# Redesigning a nanobody against a bacterial toxin, one mutant at a time

The target is a bacterial toxin, and the binder is a nanobody.

Toxin sequence: MSYRLSSKAEDDIIAIFIEDAREFGIKQAQKYHSLLSDVLDLLDKNLKLAQQRFEINPPVRIYPFQAHLIIYLIDTSNNILIVRVRPQREDWVNN

Starting nanobody: QVQLQESGGGLVQPGGSLRLSCAASGTTISSLSMGWYRQAPGKERELVASITKDGTIPYAESVEGRFTISRDNVKNTLYLQMNSLKPEDTAMYYCRDIFAKSWGQGTQVTVSS

Predicted complex (target, then binder):
Amino acid sequence: MSYRLSSKAEDDIIAIFIEDAREFGIKQAQKYHSLLSDVLDLLDKNLKLAQQRFEINPPVRIYPFQAHLIIYLIDTSNNILIVRVRPQREDWVNN
Amino acid sequence: QVQLQESGGGLVQPGGSLRLSCAASGTTISSLSMGWYRQAPGKERELVASITKDGTIPYAESVEGRFTISRDNVKNTLYLQMNSLKPEDTAMYYCRDIFAKSWGQGTQVTVSS
Repeated sequence: MSYRLSSKAEDDIIAIFIEDAREFGIKQAQKYHSLLSDVLDLLDKNLKLAQQRFEINPPVRIYPFQAHLIIYLIDTSNNILIVRVRPQREDWVNN
Repeated sequence: QVQLQESGGGLVQPGGSLRLSCAASGTTISSLSMGWYRQAPGKERELVASITKDGTIPYAESVEGRFTISRDNVKNTLYLQMNSLKPEDTAMYYCRDIFAKSWGQGTQVTVSS
């Protein structure tokens, strides 16, 4: 059992890793990457942990984690698709 | 199914060189963001070098200037060229997609007089 990452979510996570490695070094980047992976596993086991946000089309679920928001949906096969992972200060809802 | 096989470890004197290989099957290595990790006895596994699928190459400070990560898309193989080896580089070395959850068997590097 596992979640899927959209192409954009994968790119978001890679960008986080690169920025963390540049700013704080590769050890810290790997630590945050691992913690993020653990949270994605938690969401995979608890699909409805975050409320659905209908002000966004299509509706998504948003789970805050440390400096980021994890944006996901549950597909028609009851599997999690991670759509984006964005900085918390970013107003991604407003475009 | 993606499979990765580490090889190229061995016993080497301080100041020596080794090249580790990570042969991939079930995917194209250039489509992955890959890392080389190591674990010394009694220590946590640590990432020492990585190459993202867009080609960005971060290194741990302890190996920068001595280690070089690269890939050969024809052979579908990731490499770690390790120069100026020190006793503290002694560890089991692993390759892995940075998004993966499991580990291979690794390849042992021992730097000793």

The structures and binding outcomes here are all computed estimates, drawn from predicted interfaces, and nothing has been measured in the lab. Residues are numbered sequentially along each chain shown.

1. The first mutant is T52L, in the nanobody's second binding loop, CDR2. Predicted affinity decreases sharply, so the starting design remains the best design so far. There, Thr52 packs against the toxin's Ile14 and Ile18. With leucine, the model no longer settles on a confident way of docking the two proteins. Leucine is greasy enough for these neighbors, so its greater bulk may be the problem, though the contacts alone don't prove it.

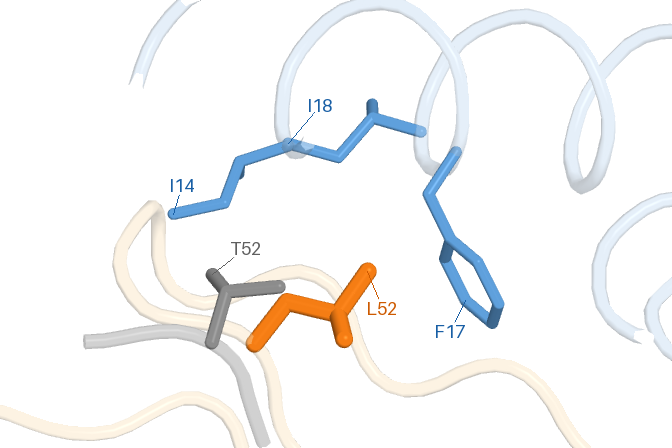
T52L in close-up, with the old side chain in gray, the new one in orange and the toxin's Ile14, Phe17 and Ile18 in blue. Only one of the repeated predictions is pictured each time, with dashes for its possible hydrogen bonds; the text follows the consensus of the predictions, so the two can differ.

2. Next comes the double mutant I98H/F99R, in the third binding loop, CDR3. Predicted affinity falls sharply, and neither swap is kept. Ile98 packs on the toxin's His33 and forms a hydrogen bond to it through its backbone, while Phe99 reaches Leu5, Glu10, Ile13, Ile14 and His33. The mutant has no reliable predicted pose. Putting a charged arginine in place of an aromatic ring among largely greasy residues probably hurts, but the pair can't be separated here.

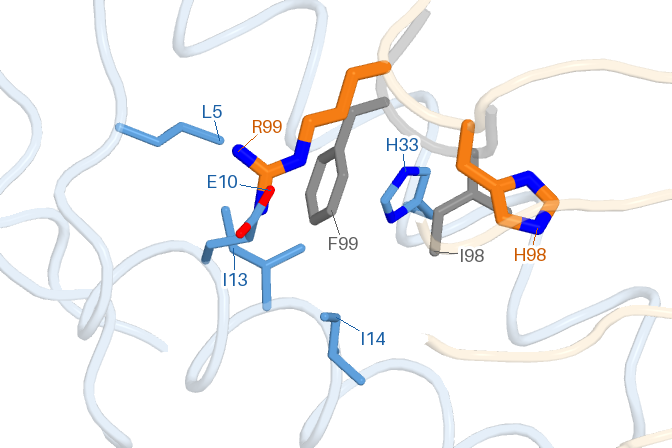
I98H/F99R laid onto the earlier pose, with the toxin's Leu5, Glu10, Ile13, Ile14 and His33.

3. I98R changes the first of those CDR3 positions alone. It brings a large decrease in predicted affinity and is dropped. Ile98 offers the toxin's His33 a greasy side chain as well as its backbone hydrogen bond; with arginine, the model loses confidence in the whole docking. A likely reason is that a long, charged side chain is poorly suited to a spot that isoleucine fills with a compact, uncharged one.

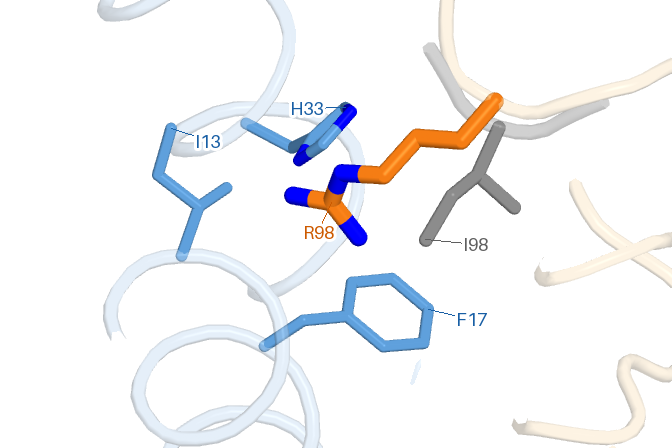
I98R laid onto the earlier pose, near the toxin's Ile13, Phe17 and His33.

4. T52Y/K53L alters two neighbors in CDR2. Predicted affinity drops by a large margin, and the best design so far stands. Before the swaps, Thr52 packs on the toxin's Ile14 and Ile18, while Lys53 forms salt bridges with Glu10 and Asp11 and also touches Ile14. No dependable pose emerges afterwards. Leucine cannot form those salt bridges, which may explain part of the loss, but tyrosine's share is unknown.

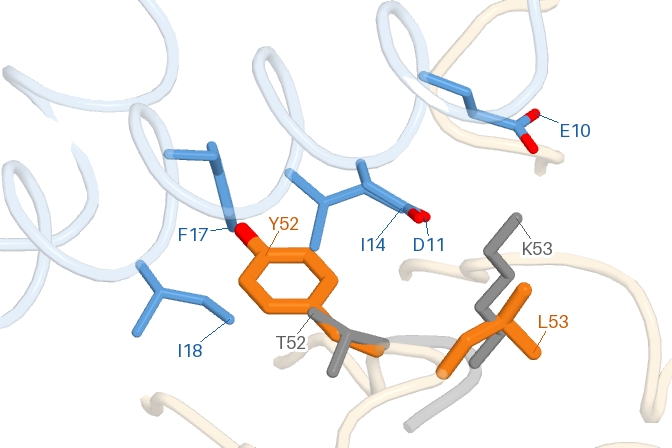
T52Y/K53L laid onto the earlier pose, with the toxin's Glu10, Asp11, Ile14, Phe17 and Ile18.

5. T52V is a gentler change at the same CDR2 position. Even so, predicted affinity decreases sharply, and threonine stays. Valine is close to threonine in size but lacks its hydroxyl group, and the model again fails to dock the nanobody with confidence. That hints that some polarity is useful here, even beside the toxin's Ile14 and Ile18. The modelled contacts show no hydrogen bond that would confirm it.

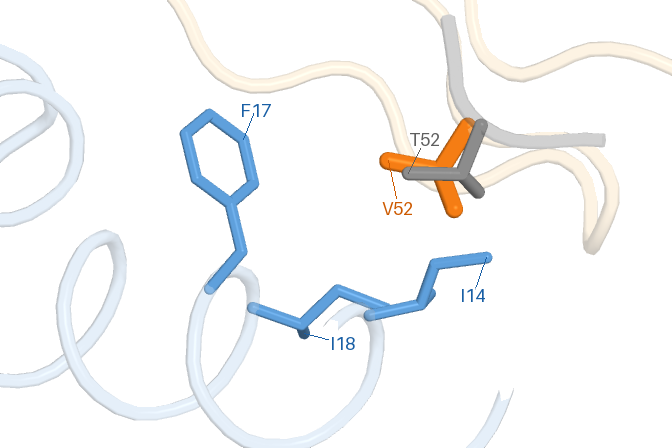
T52V in close-up, beside the toxin's Ile14, Phe17 and Ile18.

6. Y59R sits near the end of CDR2. Predicted affinity decreases, and the swap is not carried forward. Tyr59 has only a marginal contact with the toxin's Ile26. Arginine makes similarly faint contacts with Ala21, Arg22 and Gly25, and the nanobody shifts on the toxin's surface. Bringing a positive charge close to the toxin's own Arg22 is a plausible source of the penalty.

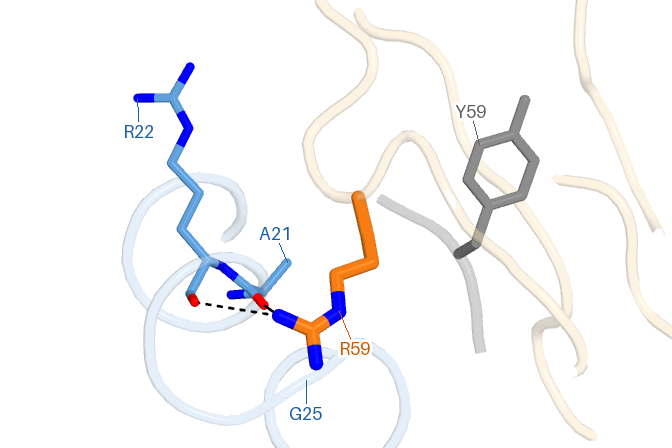
Y59R in its new pose with the old binder laid over it, near the toxin's Ala21, Arg22 and Gly25.

7. K53E/P58D places two acidic residues in CDR2. The result is a steep decrease in predicted affinity, and both swaps are discarded. Lys53 had been paired with the toxin's Glu10 and Asp11, and Pro58 had packed on Ala21. The mutant has no trustworthy pose. Glutamate would set negative charge against negative charge at position 53, a likely handicap, although the aspartate at 58 could be just as much to blame.

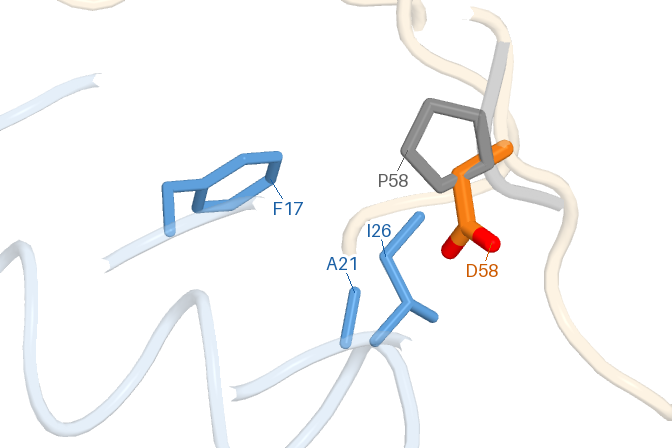
A close-up of P58D, laid onto the earlier pose, with the toxin's Phe17, Ala21 and Ile26.

8. I98S returns to CDR3 with a small polar residue. Predicted affinity is again much lower, and isoleucine is retained. Serine could in principle keep the backbone hydrogen bond to the toxin's His33, but it gives up most of the greasy surface that Ile98 packs there. The docking becomes uncertain, which suggests that the side chain at this position matters as well as the backbone.

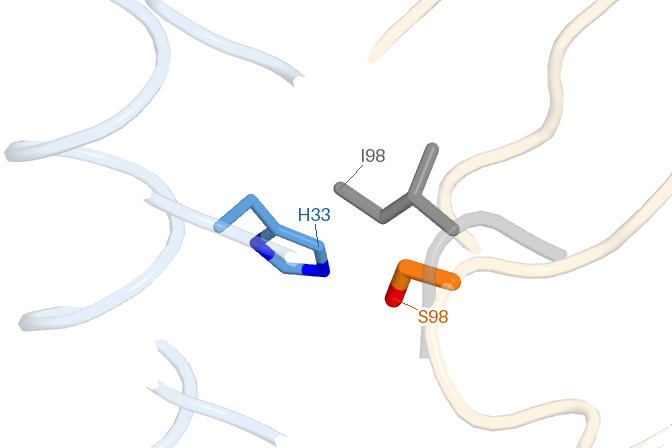
I98S laid onto the earlier pose, facing the toxin's His33.

9. P58H tests CDR2 position 58 on its own. Predicted affinity decreases sharply, leaving the best design so far unchanged. Pro58 packs on the toxin's Ala21, with Phe17 and Ile26 close by. Once histidine replaces it, the model cannot place the nanobody confidently. Histidine's polar ring is probably a poor match for such greasy surroundings.

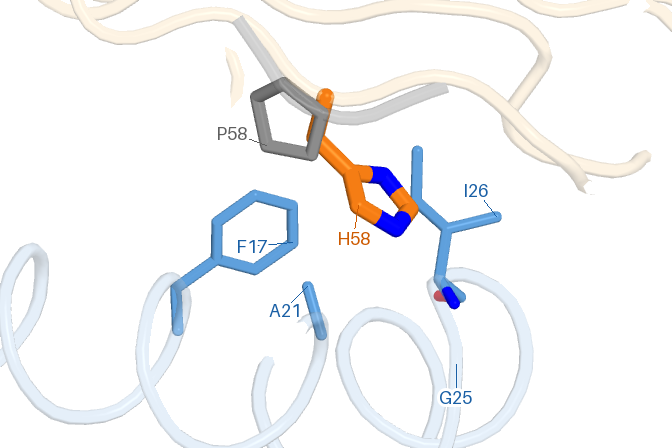
P58H laid onto the earlier pose, with the toxin's Phe17, Ala21, Gly25 and Ile26.

10. I98Y puts a large aromatic residue at the CDR3 position facing the toxin's His33. Predicted affinity goes down a long way, so this mutant is also set aside. The contacts made by Ile98 can no longer be assigned with confidence. Tyrosine has plenty of surface for packing, so its polar hydroxyl group may be what doesn't suit this spot, though the model offers no direct evidence.

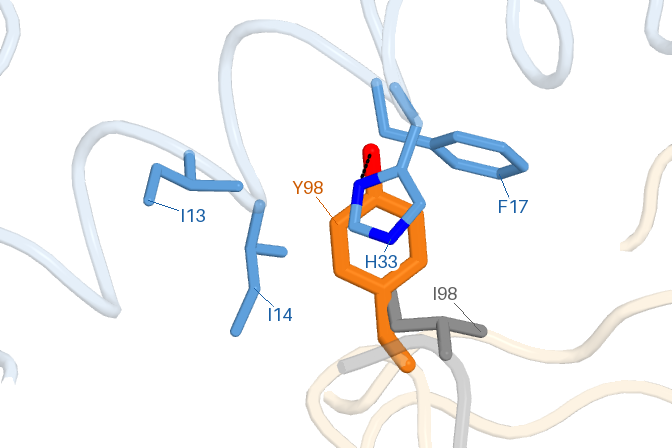
I98Y in close-up, with the toxin's Ile13, Ile14, Phe17 and His33.

11. Y59L/I98V pairs a CDR2 swap with a CDR3 swap. Predicted affinity is essentially unchanged, and the pair is not adopted. Leu59 touches the toxin's Ile26 as lightly as Tyr59 did. Val98 keeps the backbone hydrogen bond to His33 but loses the side-chain packing. Nearby, Pro58 trades Ala21 for Phe17, and Lys53 no longer packs on Ile14. Valine's greasy character probably helps the pose survive.

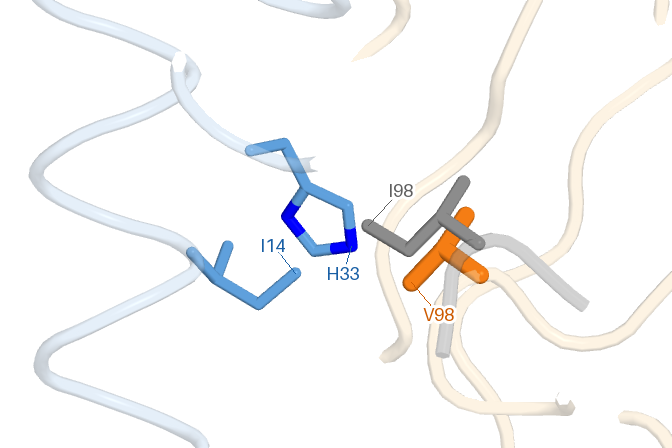
A close-up of I98V, with the toxin's Ile14 and His33.

12. P58I changes the CDR2 proline to a greasy, branched residue. Predicted affinity increases, and the mutant becomes the best design so far. Where Pro58 packed on the toxin's Ala21 alone, Ile58 also reaches Phe17, Ile18 and Ile26. The likely benefit is simple: a larger greasy side chain buries more surface against greasy neighbors.

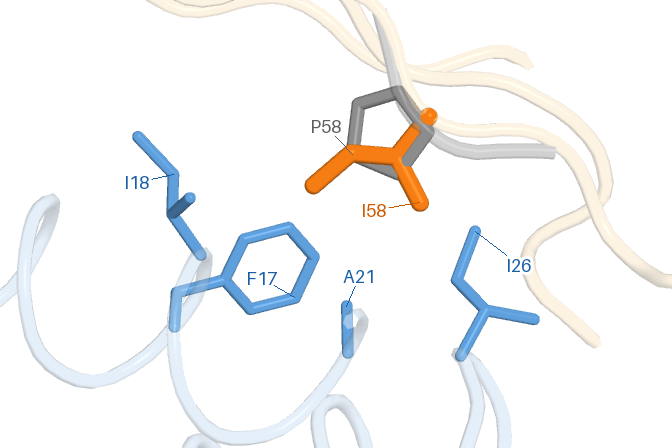
P58I in close-up, among the toxin's Phe17, Ile18, Ala21 and Ile26.

13. T52I/I98N builds on that design, with one swap in CDR2 and one in CDR3. Predicted affinity decreases sharply, and neither is kept. Thr52 had packed on the toxin's Ile14 and Ile18, and Ile98 on His33; the mutant yields no convincing pose. Asparagine replaces a greasy side chain with a polar one, a probable weakness, but the isoleucine at 52 may contribute too.

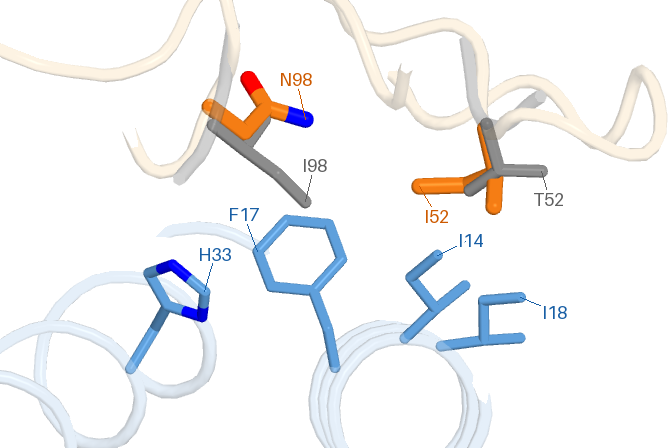
T52I/I98N laid onto the earlier pose, with the toxin's Ile14, Phe17, Ile18 and His33.

14. I58L/I98F exchanges greasy residues for other greasy residues in CDR2 and CDR3. Predicted affinity stays about level, and the best design so far is retained. Leu58 keeps Phe17, Ile18 and Ala21 of the toxin but loses Ile26. Phe98 preserves the backbone hydrogen bond to His33 and packs on Phe17 instead. Elsewhere, Lys53 loses its salt bridge with Glu10, so gains and losses may roughly cancel.

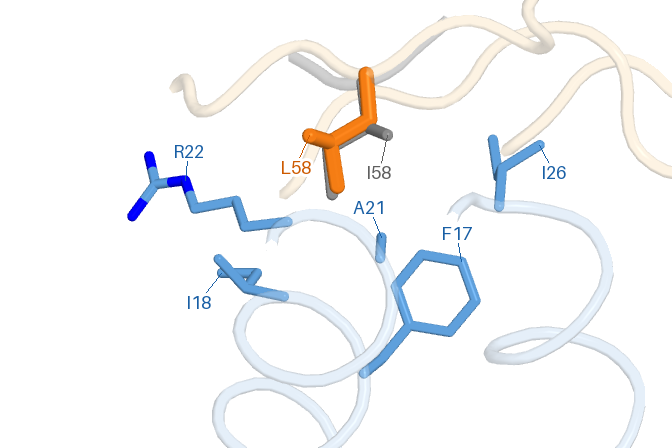
A close-up of I58L, with the toxin's Phe17, Ile18, Ala21, Arg22 and Ile26.

15. D54R reverses a charge in CDR2. Predicted affinity decreases, and aspartate stays. Asp54 has no steady contact with the toxin, whereas Arg54 gains a salt bridge with Asp11. On paper that looks attractive, and the listed contacts don't explain the loss. A new salt bridge, evidently, does not guarantee a better prediction.

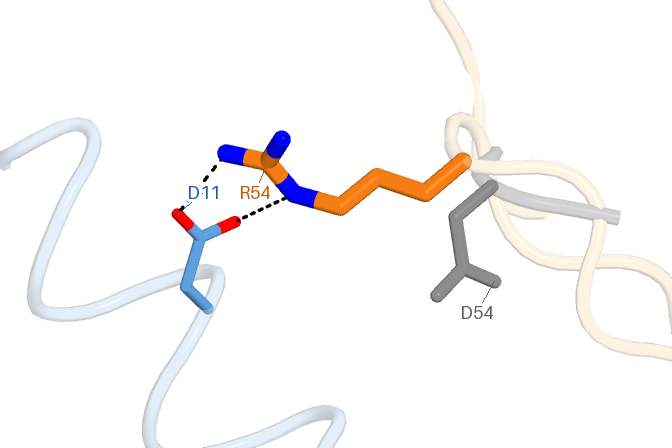
D54R in close-up, with the toxin's Asp11.

16. S33N/I98L joins a swap in the first binding loop, CDR1, to one in CDR3. Predicted affinity increases, and both changes are carried forward in the new best design so far. Ser33 only grazed the toxin's Ile14, while the larger Asn33 packs on it. Leu98 keeps the backbone hydrogen bond to His33 and shifts its packing to Phe17. The added contact may outweigh Lys53's lost packing on Ile14, but the credit can't be divided between the swaps.

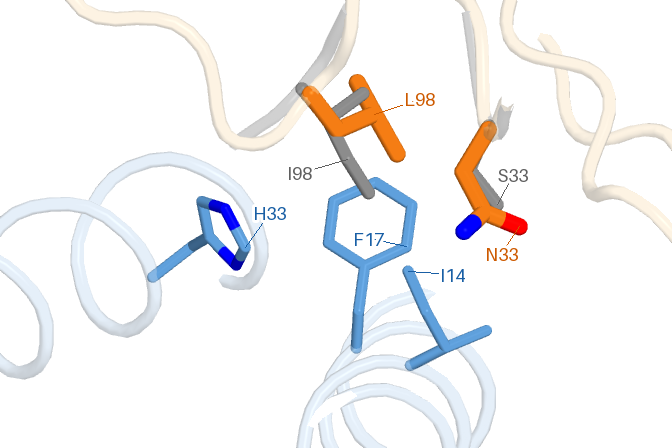
S33N/I98L in close-up, with the toxin's Ile14, Phe17 and His33.

17. Y59L is now tried alone in CDR2. Predicted affinity is about the same, and tyrosine remains. Leucine has the same light touch on the toxin's Ile26, while neighboring Ile58 loses its packing on Ile18. With so little contact at position 59 before or after, a small effect is unsurprising.

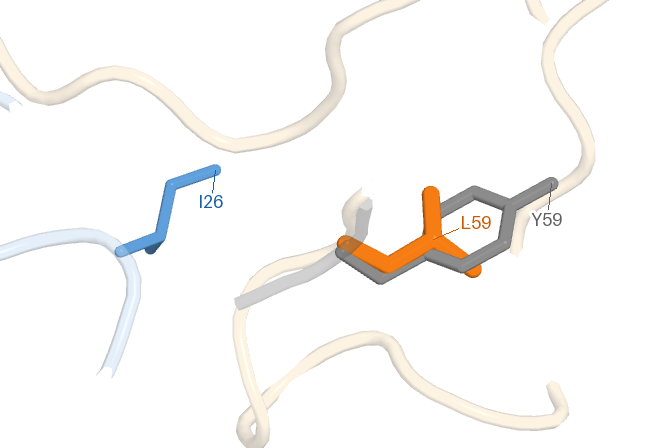
Y59L in close-up, beside the toxin's Ile26.

The overall best is the design carrying S33N/P58I/I98L, whose predicted affinity is far above the starting nanobody's. The model is moderately confident in its interface.

Final nanobody: QVQLQESGGGLVQPGGSLRLSCAASGTTISSLNMGWYRQAPGKERELVASITKDGTIIYAESVEGRFTISRDNVKNTLYLQMNSLKPEDTAMYYCRDLFAKSWGQGTQVTVSS

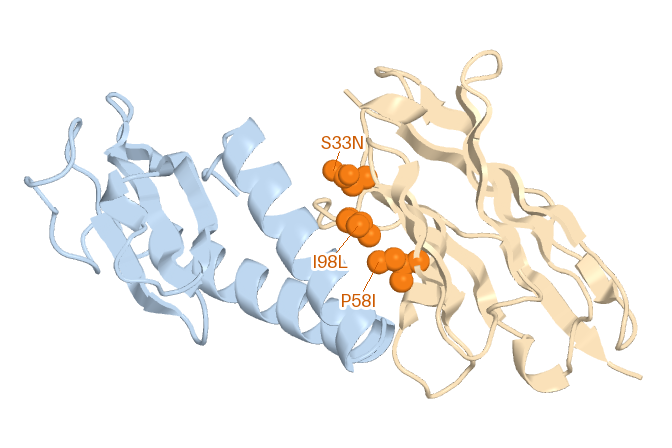
The whole final complex, with the toxin in pale blue, the nanobody in pale orange and the side chains that differ from the start as orange spheres.

## What this toxin wants from a binder

The predictions favor a greasy core with charged contacts at its edges. At position 58, isoleucine suits the patch formed by the toxin's Ile18, Ala21 and Ile26; leucine appears tolerable, while histidine is strongly disfavored. Position 98 favors leucine, isoleucine or another purely greasy side chain alongside its backbone hydrogen bond to His33. Arginine, serine and tyrosine all fare badly there.

Position 52 is best left as threonine, since every replacement tried does much worse, although two of them came with other swaps. Lys53 is worth keeping for its pairing with acidic Glu10, and Phe99 for its broad packing, but neither was tested alone. Asn33 looks useful with Leu98, its separate value unknown. Leu47, Thr56 and Lys101 also make modelled contacts, Lys101 through a salt bridge with Asp41, and were never varied.

Position 59 has little to offer: leucine is neutral and arginine harmful. Above all, the predictions advise against putting polar or charged groups into the greasy patch, or adding a charge merely because it can find a partner.